# Shaping a minibinder against a bacterial isomerase

A histidine on one of the target's helices faces the binder's β-sheet, its ring able both to rest against nonpolar side chains and to form hydrogen bonds. The target is 5-carboxymethyl-2-hydroxymuconate isomerase from the Burkholderia cepacia complex, and the binder is a 69-residue miniprotein.

Target sequence: MPHLIIETTESASHVVAHDELAKTLHLVARSIDIFPPDAIRTRLHVARRALIGNGDEDAISVHVIVRIARGWTTVARRNVCERLVGALHHLFDRASEDRPVALSVEISEVDPEARVQWHNLRERAARRCGAGHDDERKPAAALSPSPGSPPLRGGGAWSA

Starting binder: MELLALEISPKGRRLRALFRDDDGDEWIALGYRNDDGEWVVVDYARVGEDPPYDARFSRAFERFLARLR

Predicted structure:
Amino acid sequence: MPHLIIETTESASHVVAHDELAKTLHLVARSIDIFPPDAIRTRLHVARRALIGNGDEDAISVHVIVRIARGWTTVARRNVCERLVGALHHLFDRASEDRPVALSVEISEVDPEARVQWHNLRERAARRCGAGHDDERKPAAALSPSPGSPPLRGGGAWSA
Amino acid sequence: MELLALEISPKGRRLRALFRDDDGDEWIALGYRNDDGEWVVVDYARVGEDPPYDARFSRAFERFLARLR
């Protein structure tokens, strides 16, 4: 279970395509040690109507809700938020020189008694690797996910 | 671990770094300065490949970030 729910504006696509934005955040999440990389589900929603701050037409908003199970430490949750908002700053800081930009990430914790889930995402990823795999990650600071994601950064390109 | 290049954004909020590890592999790493003024790992990758998570590089980059002002 980690869900990345991205809420953004059409104007954000003038800086980075919506598909690239979602892919970038997904790849950052796959490198976060508490996230099982093959269970991450990322969705991007574009608001049909958005009013940001004083209502400037070129204002950009990107808000990410990270839905995870209850039980991770405050340090772990803050690290998730800071890694993802840091990625957003790498994408949008230059645009913030010319227009209003609002970037935010929050954690939404789910009570395990208030959810039911089923997926075969880890099983399907393990078939491609041909090896056994760990069970679904427990919410604990000491657990490390398997690495395996492509990098967030394109092969050696520098961005300001 | 050898730092080959470091670029910090004009407002000092972001960094991009190129490292060579002891095996001769090169890494690109991204940092972000949080509201407390501390550098946080955003991401990192071995150049030219789809790099896996690497705990030794991650710890080395975290130590590097902790020494920056």

The histidine is target H90, which the starting model places against binder R14, G31 and L30. Along the same helix, binder Y32 covers target V85, G86 and H89, while the sheet also reaches R153 and W158 in the target's tail.

All structures here are computed, and each effect comes from comparing predicted interfaces, with nothing measured. Every mutant is made from the best design so far, and its replacements are carried forward only if it comes out ahead. Replacements always refer to binder positions.

## The sheet and the segments beyond it

What happens when L15E, Y32R and A45R are made together on strands 2, 3 and 4?

Result: The mutant scores far below the starting design and has no reliable predicted placement. Binder L15 only grazes target H90, and binder A45 only grazes target R153, whereas Y32 lies across the target helix. Trading that ring for arginine could be costly, as could bringing a positive charge near target R153, but the three effects cannot be separated.

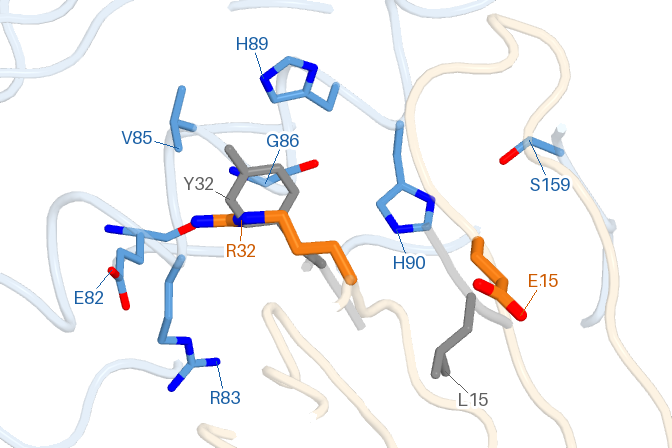
Y32R and L15E overlaid on the earlier pose near target V85, G86, H89 and H90, with old side chains gray, new ones orange and target residues blue. Only one of the repeated predictions is pictured each time, with dashes for its possible hydrogen bonds; the description keeps to bonds found in a majority of the models.

How does Y53A, in the loop after strand 4, fare?

Result: It comes out far behind in the prediction. The tyrosine makes only glancing contact with target S31 and D33, yet with alanine the model cannot settle on a binding mode. Such faint contacts do not explain so large a loss.

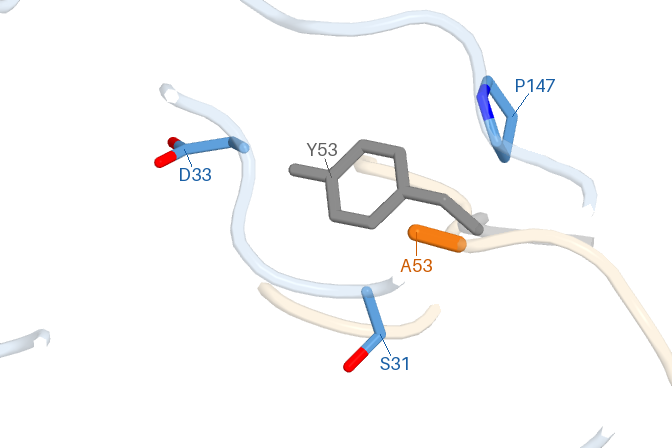
Y53A overlaid on the earlier pose, with target S31, D33 and P147.

What does S58E do in the binder's helix?

Result: This mutant scores far below the starting design. The serine has no consistent partner on the target, and the glutamate version cannot be placed with confidence, so the contacts offer no explanation.

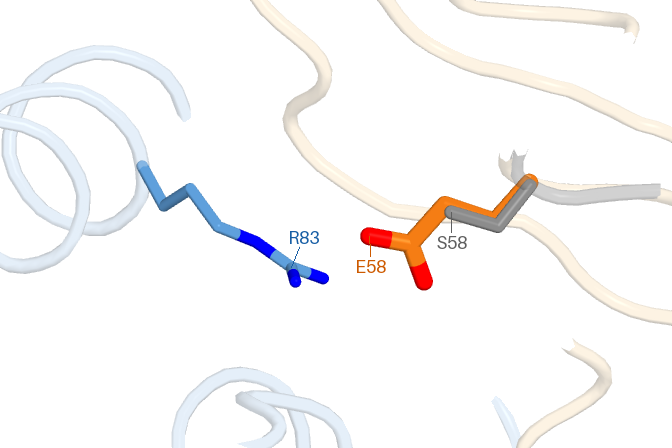
S58E overlaid on the earlier pose, with target R83.

What is the effect of A29F on strand 3?

Result: The mutant comes out behind. The alanine makes no lasting contact with the target, and the docking becomes uncertain with phenylalanine. A large ring might disturb the binder's own packing, though that is only a guess.

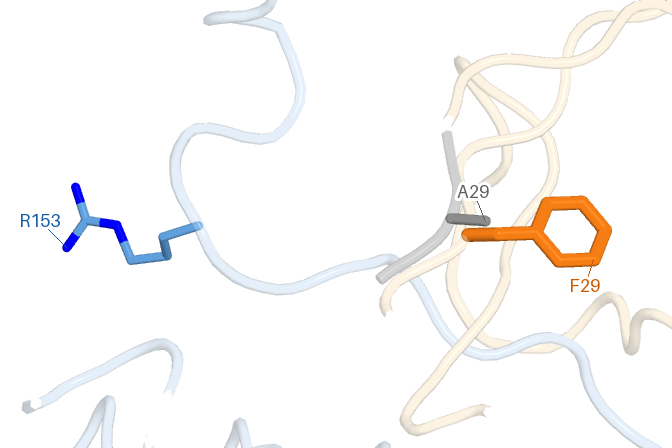
A29F shown with target R153.

How do Y44P and A45D on strand 4 fare together with P52R in the following loop?

Result: The prediction puts them far behind, with no dependable model of the complex. Binder Y44 and A45 only brush target R153, and binder P52 has no regular partner. Proline lacks the backbone NH that strands use to pair, so Y44P is a plausible cause, but either new charge could contribute.

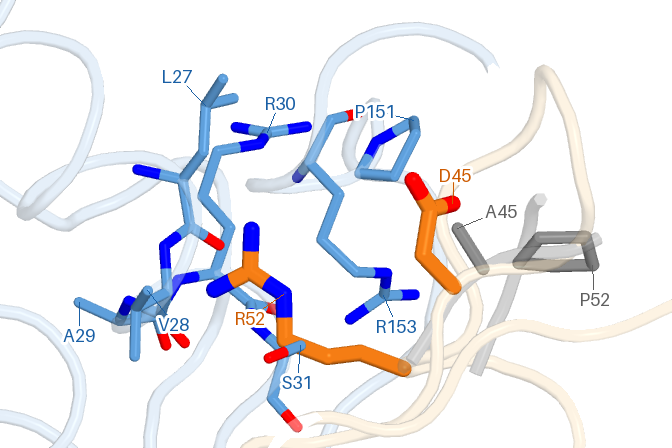
A45D and P52R overlaid on the earlier pose, with target L27, R30, S31 and R153.

What follows from R16Y on strand 2?

Result: The mutant scores far below the starting design. The arginine hydrogen bonds to the backbone of target A157 and lies against target W158, while the tyrosine version finds no convincing placement. A stiff, neutral ring may be a poor substitute for a long, flexible cation beside that tryptophan.

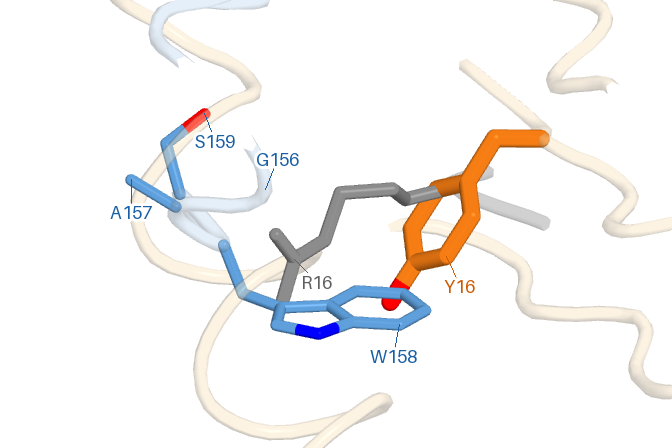
R16Y overlaid on the earlier pose, with target A157, W158 and S159.

## The outer strands and their surroundings

What does D43Y do on strand 4?

Result: It scores above the starting design and becomes the best design so far. The aspartate forms a salt bridge with target R153. With tyrosine the binder repositions, and the ring rests against target L27, V28 and P139. Covering this nonpolar patch appears to be worth more than an ion pair with the tail.

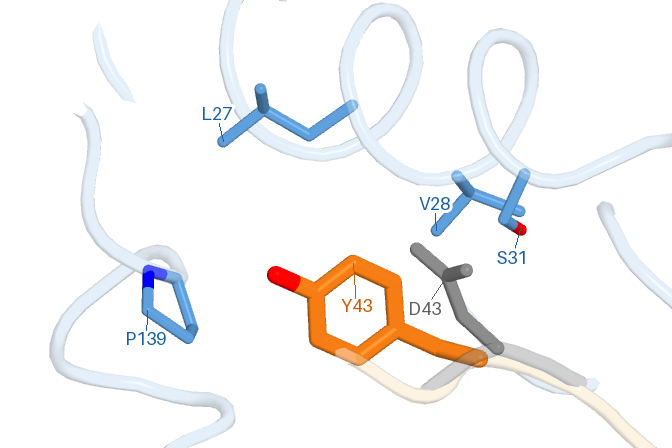
D43Y with the old binder overlaid on the new pose, beside target L27, V28, S31 and P139.

How does A5V on strand 1 compare?

Result: It scores about level with the best design so far and is not kept. The alanine has no consistent target contact, whereas valine reaches target R153 as the binder shifts. That added contact brings no predicted gain.

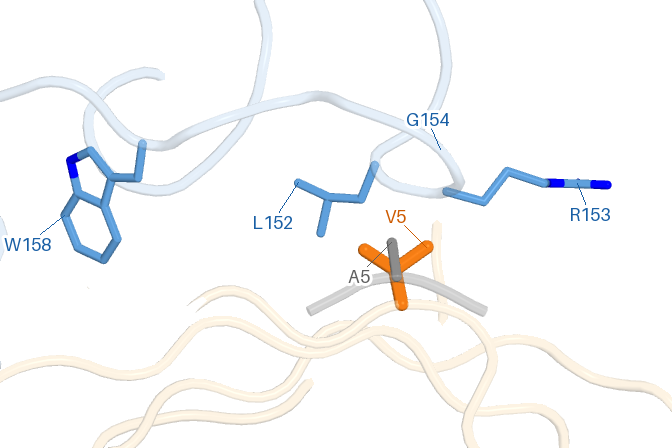
A5V shown with target L152, R153 and W158.

And A5M at the same position?

Result: This too is roughly a tie, so A5 stays. The binder moves again, but methionine, like alanine, finds no lasting partner. Position 5 seems indifferent among these nonpolar side chains.

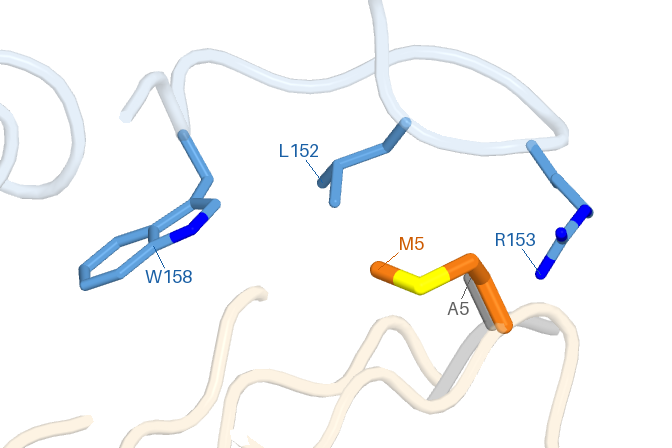
A5M shown with target L152, R153 and W158.

What happens with I8L, R16Y and Y44F together, on strands 1, 2 and 4?

Result: The mutant comes out far behind, and its position on the target is uncertain. In the best design so far, binder I8 has no regular target contact, R16 lies against target P145, and Y44 skims target S31. R16Y is the natural suspect because it also scores poorly alone, although the other two replacements are not cleared.

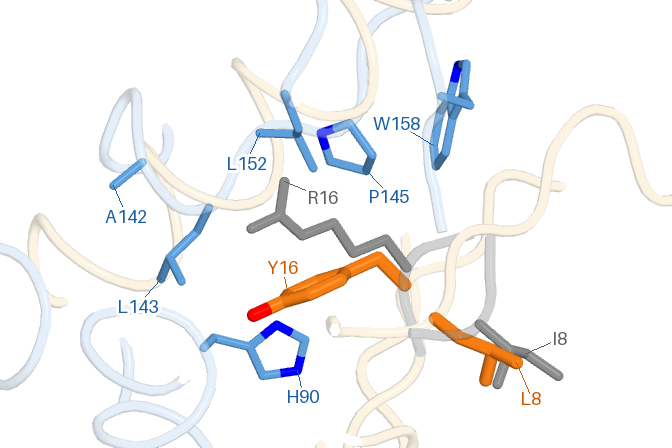
R16Y and I8L overlaid on the earlier pose, with target H90, L143, P145 and W158.

## The binder's helix and the loop before it

How does S58E fare with Y43 in place?

Result: This time it comes out ahead and is carried forward. Where serine has no steady partner, glutamate forms a salt bridge with target R83. The binder also adjusts so that its Y43 meets target L143. The same replacement scores far below the starting design when made there, which suggests that the charge pair pays off only in the arrangement that comes with Y43.

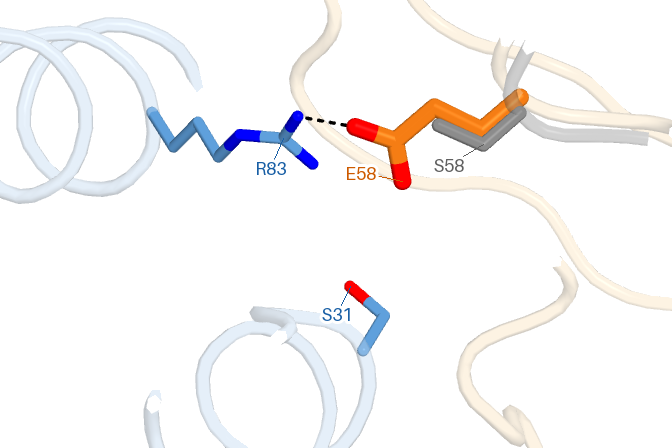
S58E shown with target S31 and R83.

What does Y53A do in a binder carrying Y43 and E58?

Result: The mutant scores above the best design so far and takes its place. The tyrosine lies against target S31 and D33. Alanine keeps the contact with D33, and its backbone hydrogen bonds to the backbone of target R30. Binder Y44 also gains a hydrogen bond to the backbone of target S31.

The smaller side chain probably lets the two main chains approach. Since Y53A is very costly in the starting design, that benefit seems to depend on how the loop already sits.

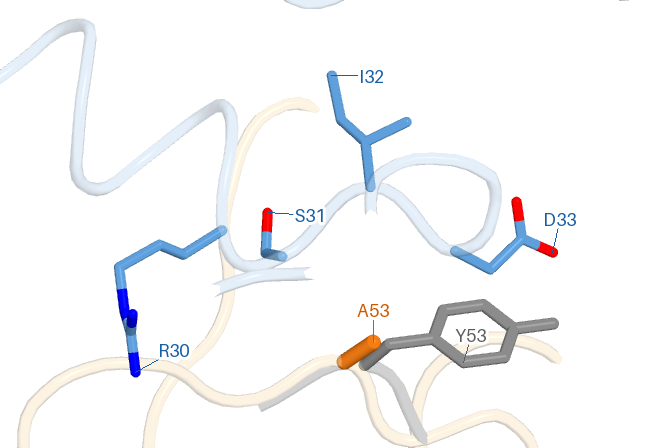
Y53A shown with target R30, S31, I32 and D33.

## The surfaces facing the target's helices

What is the effect of N34H on strand 3?

Result: It falls far behind in the prediction. The asparagine touches target E82 and hydrogen bonds to it, while the histidine version yields no trustworthy placement. Histidine can also donate a hydrogen bond, so the difficulty may lie in the size and geometry of its ring.

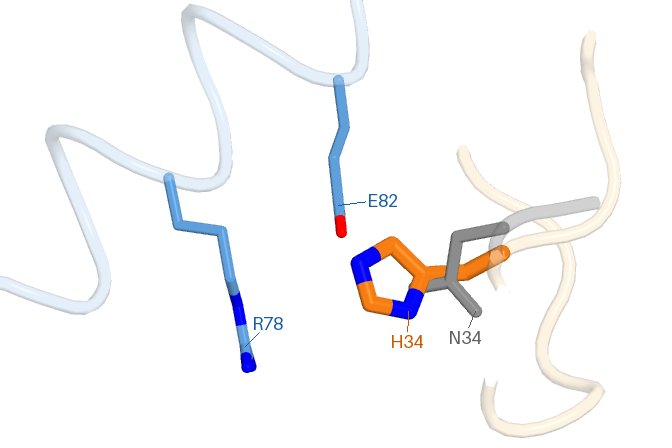
N34H overlaid on the earlier pose, with target R78 and E82.

How do Y32W on strand 3, Y43T on strand 4 and P52A in the loop fare together?

Result: The mutant comes out ahead, and all three replacements are kept. Tryptophan covers target V85, G86 and H89 as tyrosine does, and extends to E82. Threonine gives up the tyrosine's contacts with target L27 and L143, keeps V28, and hydrogen bonds to S31. Position 52 only brushes target R30 and S31 with either residue.

As the binder resettles, its R16 gains contact with target P145 and its A53 with target S31. Binder R13 loses its contact with target H89 and its salt bridge to D93, and binder N34 no longer presses against target E82. This mutant alone cannot show which replacement earns the gain.

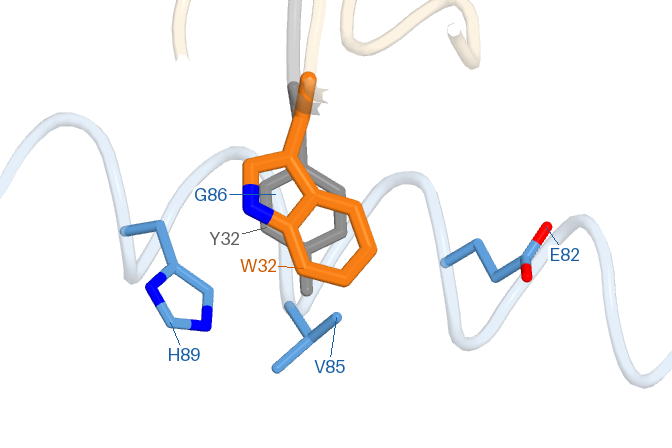
Y32W shown with target E82, V85, G86 and H89.

What does E62S do in the binder's helix?

Result: The prediction is essentially unchanged, and E62 stays. The glutamate only just reaches target R83, and serine has no regular contact. The salt bridge from binder D50 to target R137 also disappears, apparently at little cost.

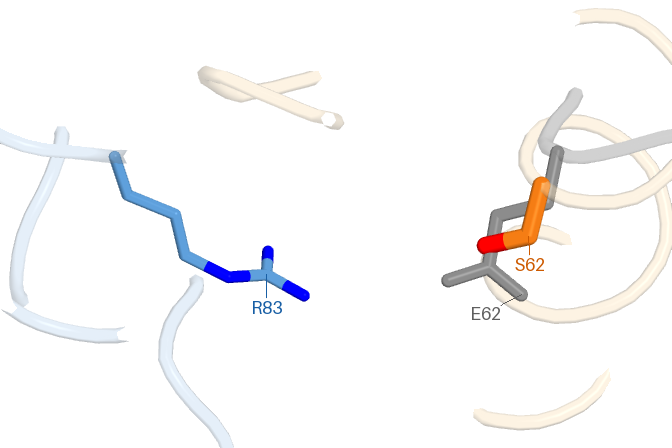
E62S shown with target R83.

What about reversing the charge with E62R?

Result: It scores about the same as the best design so far and is set aside. Arginine puts a positive charge near target R83, where some repulsion would be expected. Its lack of effect suggests that position 62 is too peripheral for its charge to matter much.

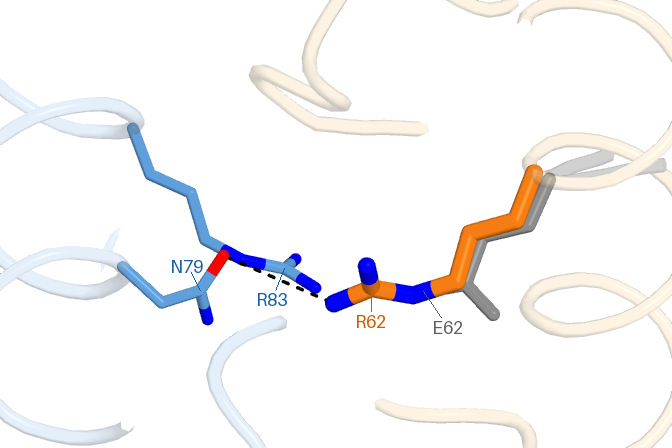
E62R shown with target N79 and R83.

How does L30Q on strand 3 compare?

Result: The mutant scores below the best design so far. Glutamine touches target H90 just as leucine does, but the binder shifts, losing the contact from its R16 to target P145 and the salt bridge from its D50 to target R137. A branched, nonpolar side chain probably seats against the histidine ring better than a polar amide.

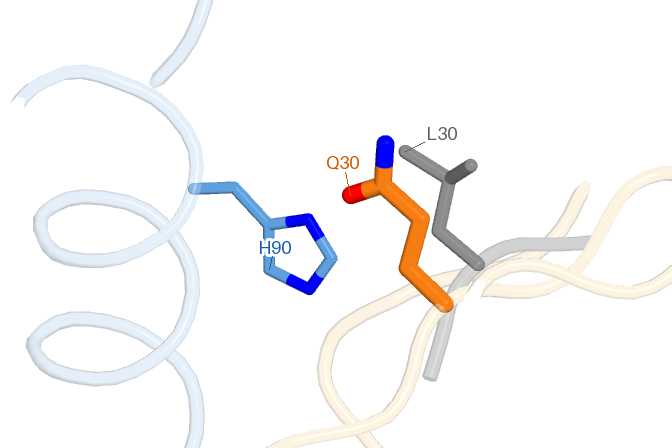
L30Q shown with target H90.

What happens when W32Y restores the original residue on strand 3?

Result: The two come out about even, so W32 stays. Tyrosine gives up target E82 but still covers V85, G86 and H89. Meanwhile binder R13 regains its salt bridge to target D93 and both touches and hydrogen bonds to target H89. Either ring serves, which suggests that the earlier three-part gain owes more to Y43T, P52A or both than to tryptophan.

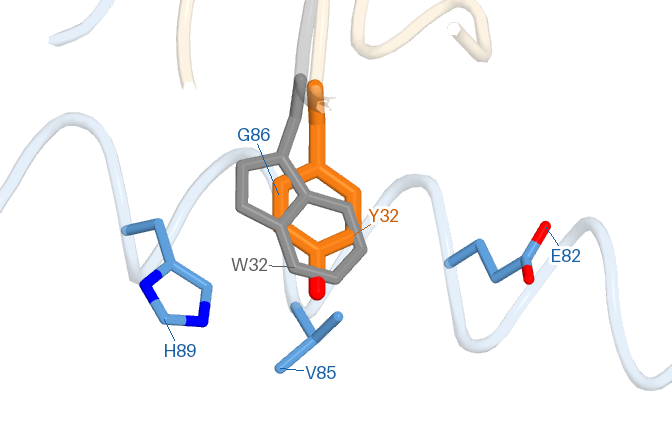
W32Y shown with target E82, V85, G86 and H89.

## The whole interface

The best design overall carries Y32W, D43T, P52A, Y53A and S58E. It scores far above the starting design, and its interface is predicted with confidence.

Final binder: MELLALEISPKGRRLRALFRDDDGDEWIALGWRNDDGEWVVVTYARVGEDPAADARFERAFERFLARLR

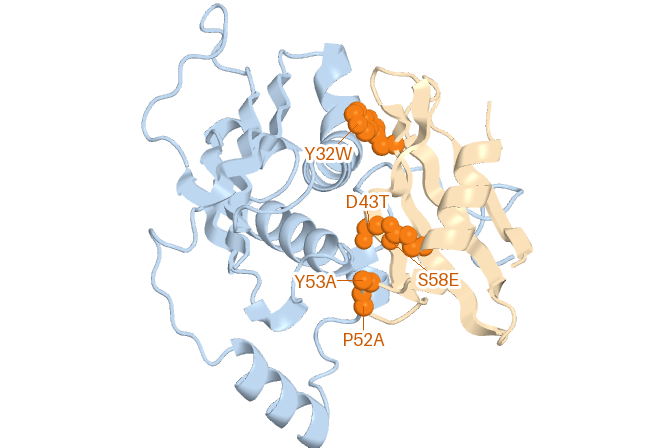
The final complex, with the target pale blue, the binder pale orange and the side chains that differ from the start as orange spheres.

Along the target helix from E82 to D93, the predictions favor an aromatic ring at binder position 32, either tryptophan or tyrosine, with leucine at 30 against target H90 and asparagine at 34 bonding to target E82. Binder V40, V41 and V42, the G31 backbone and the salt bridge from binder R14 to target D93 complete this surface, though none is tested by replacement. Arginine is favored at 16, beside target P145 and W158.

Around target L27 to D33, the predictions favor an uncharged residue at 43, with threonine in the best combination, and a small one at 53 that allows backbone hydrogen bonding. Glutamate at 58 pairs with target R83. The gains at 53 and 58 appear only after position 43 has changed, and both replacements are costly in the starting design.

Positions 5 and 62 tolerate the residues tried without any predicted benefit. The predictions argue against tyrosine at 16, glutamine at 30, histidine at 34 and, in the starting design, phenylalanine at 29. Arginine at 32 and proline at 44 also call for caution, although each is seen only alongside other replacements.